A tryptophan on a loop is the most distinctive residue of this site on CutA, a divalent cation tolerance protein from an unclassified Pseudonocardia. Helices lie to one side of it and strands to the other. The binder was a nanobody, numbered here sequentially along its chain. Nothing was measured: every structure and every effect on binding was predicted.

The target sequence: MTLWEVSTATPTESDARALARSAVQAGLAAGAQVEGPVGSVFVHQGEYGEGQEWRVSLMTSEARRVALQGHLVECHVWENPQVTWRELGASDGCADWVERVTRAD

The starting nanobody: QVQLVETGGGLVQPGGSLRLSCAASGFIFGARRLGWARQVPGKGLEWVSYISGDGKTYYQDSVKGRFTISRDNAKSTVYLQMNSLKPEDTAVYYCATIKLNRRGRPTIDSWGQGTQVTVSS

Each candidate was built on the best design so far, the incumbent, and compared with it. The first incumbent was the starting nanobody, which could not be placed reliably on the target.

The first candidate was R to F at position 103, in CDR3, and predicted binding held steady. The ring found a place against target strand residues F42, H44 and E47, but that brought no overall advantage, and the substitution was not kept.

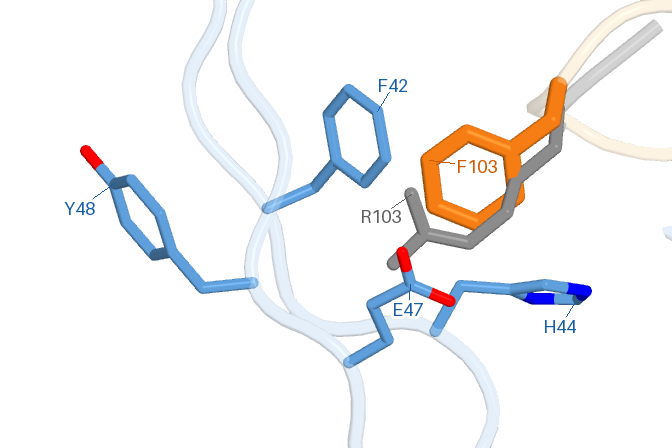
R to F at position 103 near target F42, H44, E47 and Y48, with the old side chain gray, the new one orange and target residues blue. Here and below, any dashes link polar atoms that lie close in one sampled model; the text follows the consensus of the predictions, so the two can differ.

Following L to P at position 100 and R to S at position 103, both in CDR3, the modelled complex was less stable. Proline restricts the backbone and removes its amide hydrogen, while serine gives up reach and charge. Without a trustworthy pose, neither could be singled out.

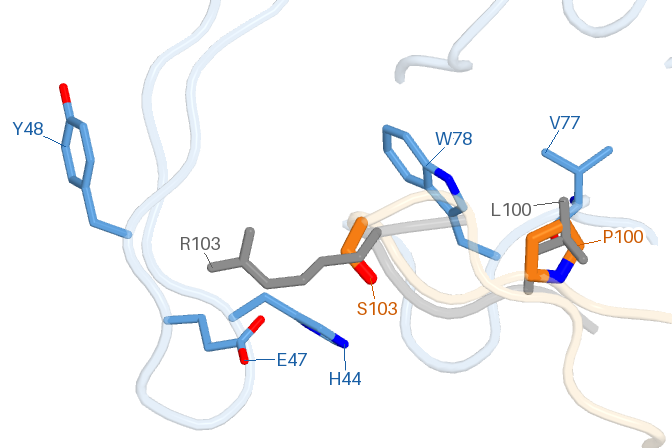
L to P at position 100 and R to S at position 103, near target H44, E47, Y48, V77 and W78.

The variant with R to K at position 33, in CDR1, was predicted to engage the target less strongly than the incumbent. Lysine preserved the charge, so charge alone was apparently insufficient, though there were no dependable contacts to examine.

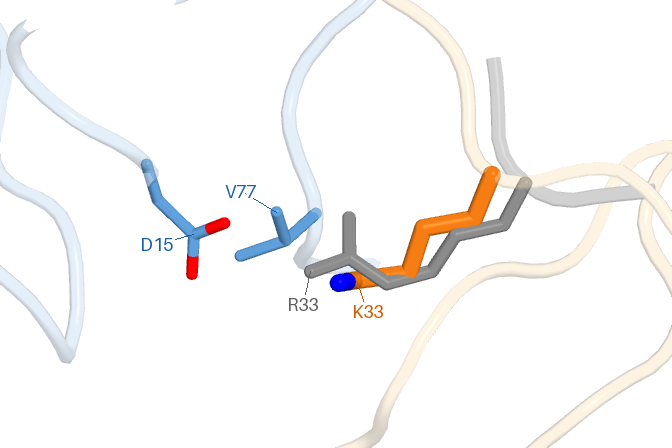
R to K at position 33, near target D15 and V77.

Pairing R to Y at position 32 with R to K at position 33 was computed to be detrimental. The binding mode remained uncertain. Since the lysine had already done poorly alone, this said little about the tyrosine.

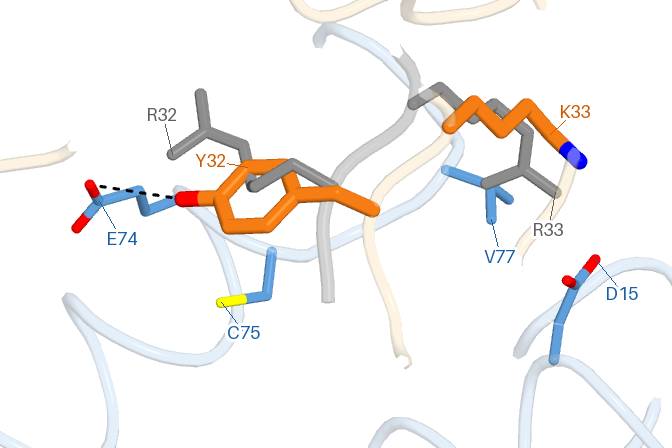
R to Y at position 32 and R to K at position 33, near target D15, E74, C75 and V77.

When R to N at position 102 was introduced into CDR3, predicted binding declined. A long, positive side chain had become short and neutral, but the placement was too doubtful to show what was lost.

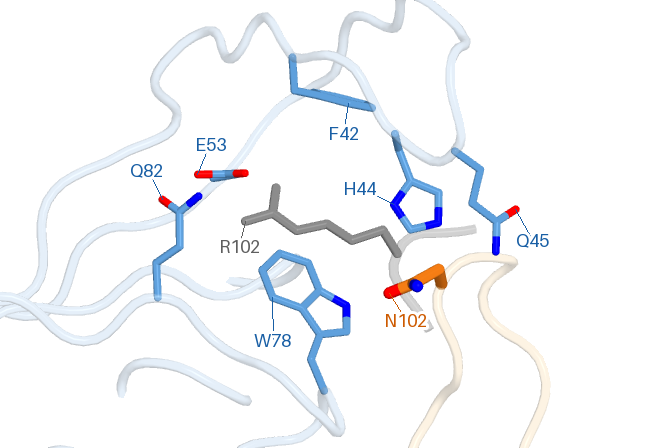
R to N at position 102, near target F42, H44, E53 and W78.

With R to L at position 102, modelled binding also deteriorated, again without a settled pose. Neither a polar nor a hydrophobic residue of modest length had replaced this arginine successfully.

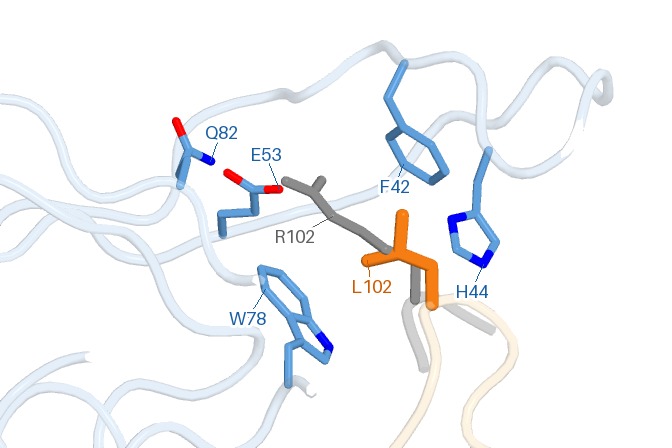
R to L at position 102, near target F42, H44, E53 and W78.

After K to T at position 99, in CDR3, the complex was expected to be less stable. Threonine is short, branched and uncharged, but no reliable contacts tied the result to any of those properties.

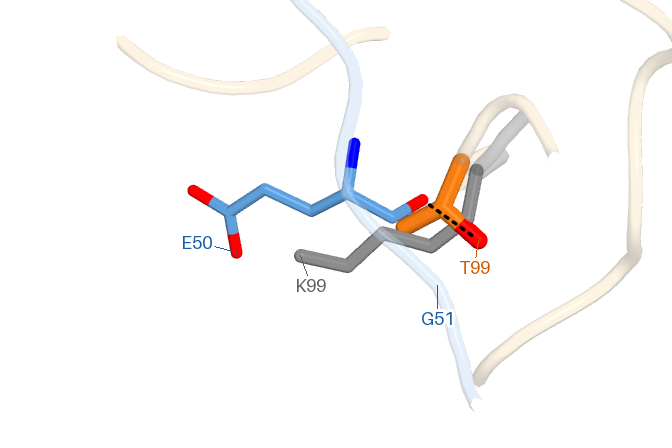
K to T at position 99, with the old binder laid onto the new pose near target E50 and G51.

The candidate carrying R to L at position 32 and R to M at position 33 engaged the target about as strongly as the incumbent in the prediction. Making both CDR1 residues hydrophobic left the pose unresolved, and the starting design stayed in place.

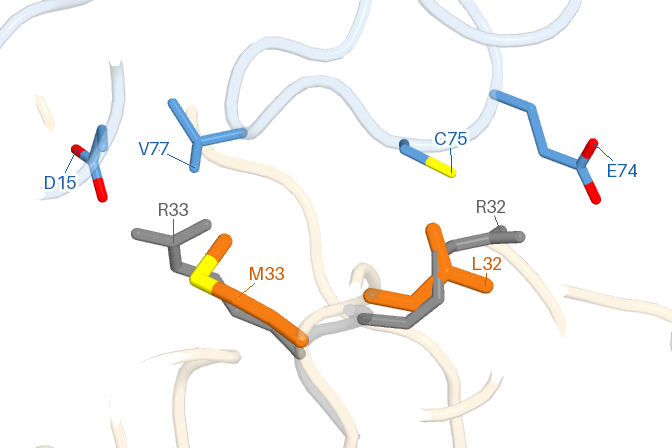
R to L at position 32 and R to M at position 33, near target D15, E74, C75 and V77.

The prediction for A to V at position 31, in CDR1, came out beneficial. The nanobody now took up a definite position, with the valine against C75 in a target helix. Its extra methyl groups plausibly supplied a small hydrophobic anchor. This candidate became the incumbent.

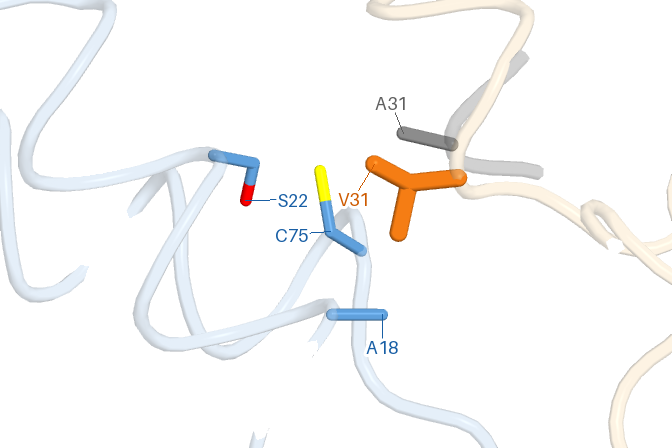
A to V at position 31, near target A18, S22 and C75.

When R to T at position 102 went into that design, predicted binding declined. The arginine had lain along target F42, H44 and W78 and formed a salt bridge with target E53. With threonine, the pose became uncertain again. I inferred that threonine, like asparagine and leucine, was too small to cover this aromatic patch.

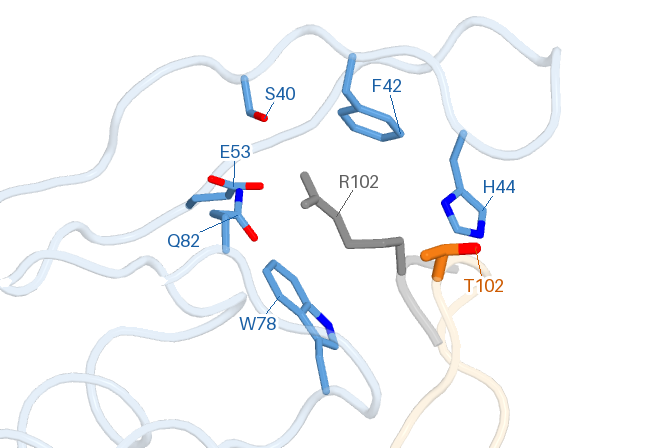
R to T at position 102, near target F42, H44, E53 and W78.

With R to Y at position 33, predicted binding improved over the incumbent. The arginine had formed a salt bridge with target D15 and leaned on V77. Tyrosine hydrogen-bonded to D15 instead and rested against both residues, apparently a better match for a carboxylate beside a hydrophobic side chain. Elsewhere, binder D54 gained a hydrogen bond to target S14, while binder R32 lost its packing against target E74. The tyrosine was carried forward.

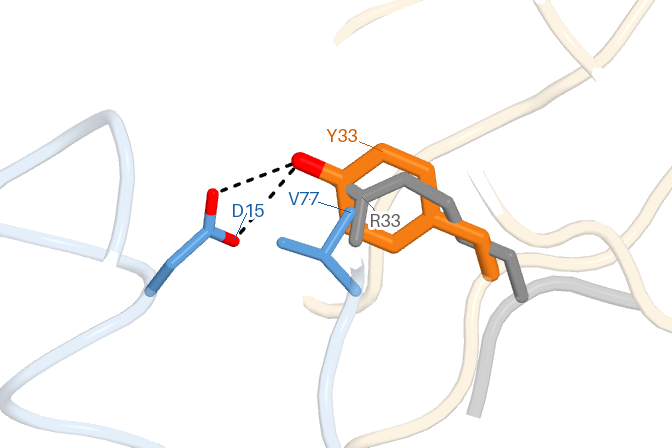
R to Y at position 33, near target D15 and V77.

Following Y to F at position 33, the computed complex was less stable. The ring still met target V77, but the hydrogen bond and packing with D15 disappeared. Binder R103 also lost a hydrogen bond to the backbone of target Y48, and binder T107 its packing with target E79. Only the hydroxyl had been removed, which argued that it mattered to the fit.

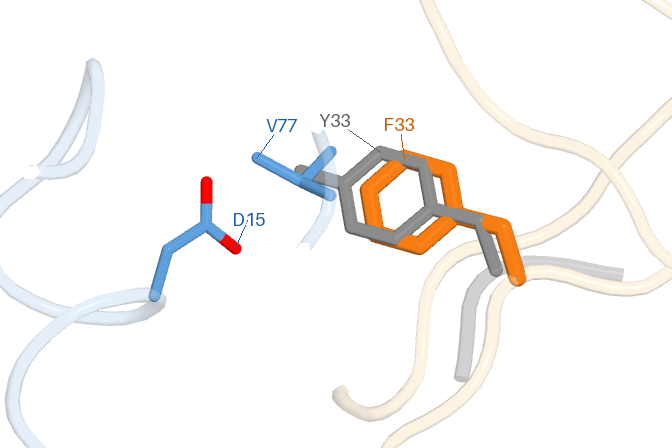
Y to F at position 33, near target D15 and V77.

The variant combining F to N at position 27, in CDR1, with R to F at position 102 was predicted to bind far less strongly than the incumbent. Binder F27 had made no persistent target contact, and the asparagine only grazed target E74. Phenylalanine at 102 retained target H44 but lost F42, W78, the E53 salt bridge and a hydrogen bond to Q82.

The pose also shifted. Binder V31 left target A18 and C75, binder R32 moved from the backbone of target E74 to S14 and D15, and binder F29 met target S22. Either substitution could have driven the rearrangement.

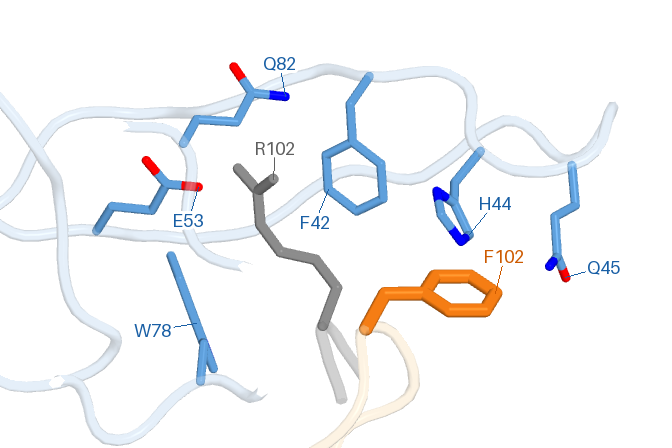
R to F at position 102, near target F42, H44, E53, W78 and Q82.

Together, G to S at position 53, in CDR2, and R to F at position 103 were computed to be beneficial. The serine brushed target D15 and A18, where glycine had made no lasting contact. At 103, the binder gave up a salt bridge to target E47 and hydrogen bonds to the backbone of E47 and Y48, and laid a ring across F42, H44, E47, Y48 and G49. Binder V31 also gained contact with target S22, and binder K99 with target V77.

Broad ring packing may have outweighed the polar bonds. However, the phenylalanine had been neutral in the starting design and the serine was never tried alone, so neither could take the credit. Both entered the incumbent.

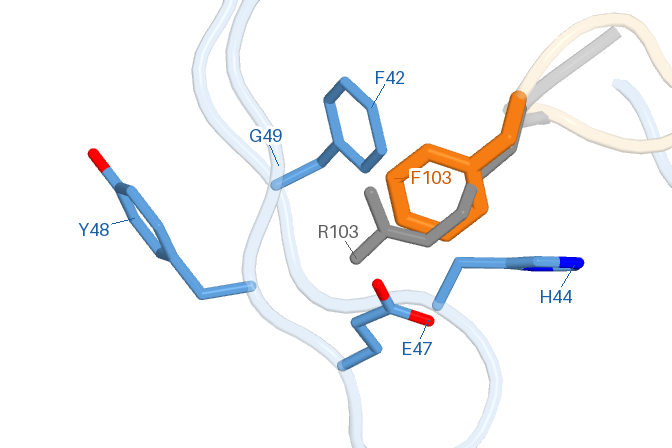
R to F at position 103, near target F42, H44, E47, Y48 and G49.

When N to D at position 101 was introduced into CDR3, predicted binding held steady. The asparagine had only skimmed target H44, W78 and E79; aspartate kept the light contact with H44 and W78, while binder V31 lost target S22. The side chain was probably too peripheral for its charge to matter much, and asparagine stayed.

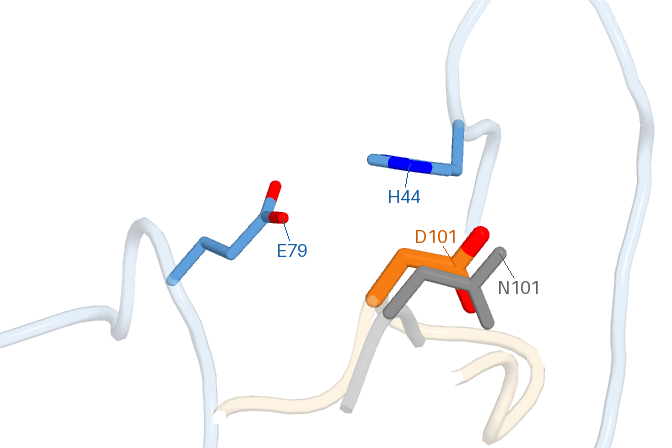
N to D at position 101, near target H44 and E79.

With L to Y at position 100, modelled binding deteriorated sharply. The leucine had rested on target V77, its main chain hydrogen-bonded to those of V77 and E79. Tyrosine reached further, adding target P11 and W78, but the E79 bond was lost, as was the contact between binder R102 and target H44. The larger ring seemed to disturb a backbone pairing worth more than the added surface.

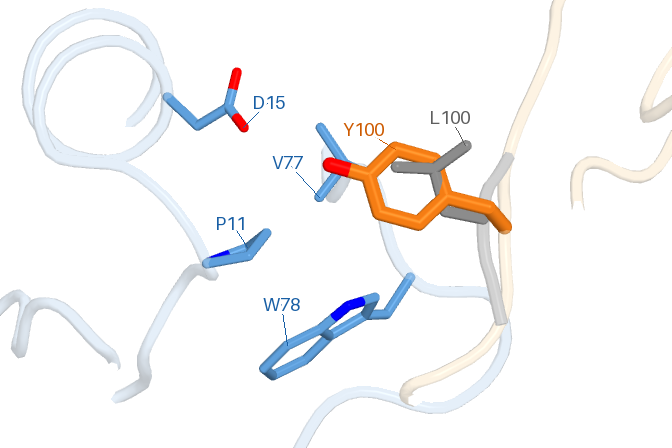
L to Y at position 100, near target P11, D15, V77 and W78.

After G to S at position 55, in CDR2, the complex was predicted to be about equally stable. Neither residue made sustained contact with the target, consistent with the lack of effect, and the glycine remained.

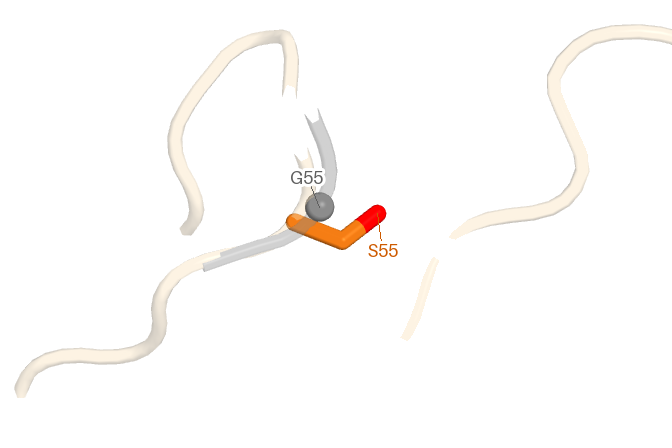
G to S at position 55, with no target residue close enough to be drawn.

The candidate with V to Y at position 31 and D to S at position 54 was expected to engage the target much less strongly than the incumbent. Tyrosine kept target A18 and S22 and hydrogen-bonded to Q25, but lost C75. In CDR2, serine gave up the aspartate's hydrogen bond to target S14 and scarcely reached it. Binder I28 also lost target C75, and binder K99 lost target V77. An oversized residue at 31, the missing bond at 54, or both could have been responsible.

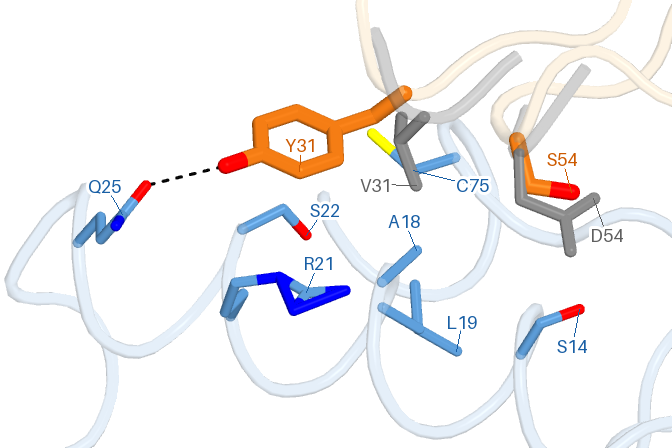
V to Y at position 31 and D to S at position 54, near target S14, A18, S22, Q25 and C75.

The computed effect of R to Y at position 102 was inconsequential. Tyrosine covered target F42, H44 and W78 as arginine had, and traded the E53 salt bridge for a hydrogen bond to the backbone of target N80. Positive charge therefore seemed dispensable if a large side chain with a polar tip took its place. The incumbent kept its arginine.

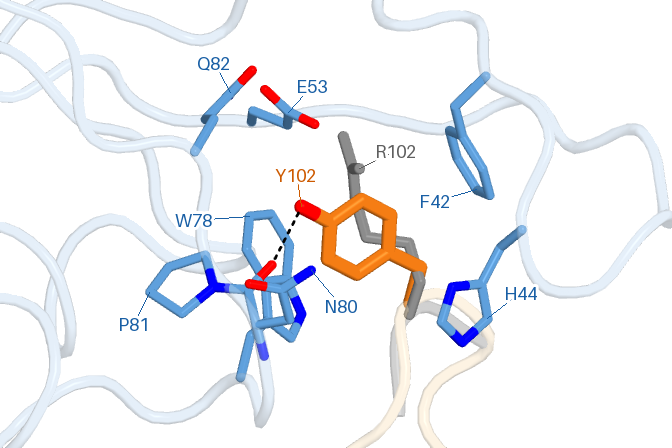
R to Y at position 102, near target F42, H44, E53, W78 and N80.

The best design overall carried A to V at position 31, R to Y at position 33, G to S at position 53 and R to F at position 103. It was predicted to bind far better than the start, with moderate confidence in the interface.

Its sequence: QVQLVETGGGLVQPGGSLRLSCAASGFIFGVRYLGWARQVPGKGLEWVSYISSDGKTYYQDSVKGRFTISRDNAKSTVYLQMNSLKPEDTAVYYCATIKLNRFGRPTIDSWGQGTQVTVSS

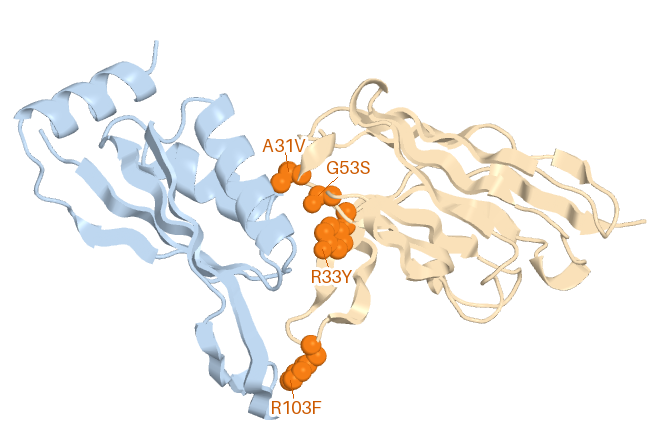
The final complex, with the target pale blue, the binder pale orange and side chains that differ from the start as orange spheres.

On the target's helices, the predictions favored a compact hydrophobic residue at binder position 31, against A18, S22 and C75, and a tyrosine at 33 that served both D15 and V77. Binder I28 and R32 also met target C75, with R32 forming a salt bridge to E74, while binder D54 hydrogen-bonded to target S14.

Along the target loop, the models favored leucine at 100, its backbone paired with V77 and E79. Beside it, binder K99 hydrogen-bonded to the backbone of target V73, E74 and H76, and binder T107 to target E79. Over the target's F42, H44 and W78, position 102 did best with a large, polar-tipped residue, arginine or tyrosine. Phenylalanine at 103 covered the neighboring strands, although it was favored only in company with serine at 53.

The predictions argued against smaller residues at 102, threonine at 99, tyrosine at 100, and lysine or phenylalanine at 33. More tentatively, because each came with another substitution, they cautioned against proline at 100, phenylalanine at 102, tyrosine at 31 and serine at 54.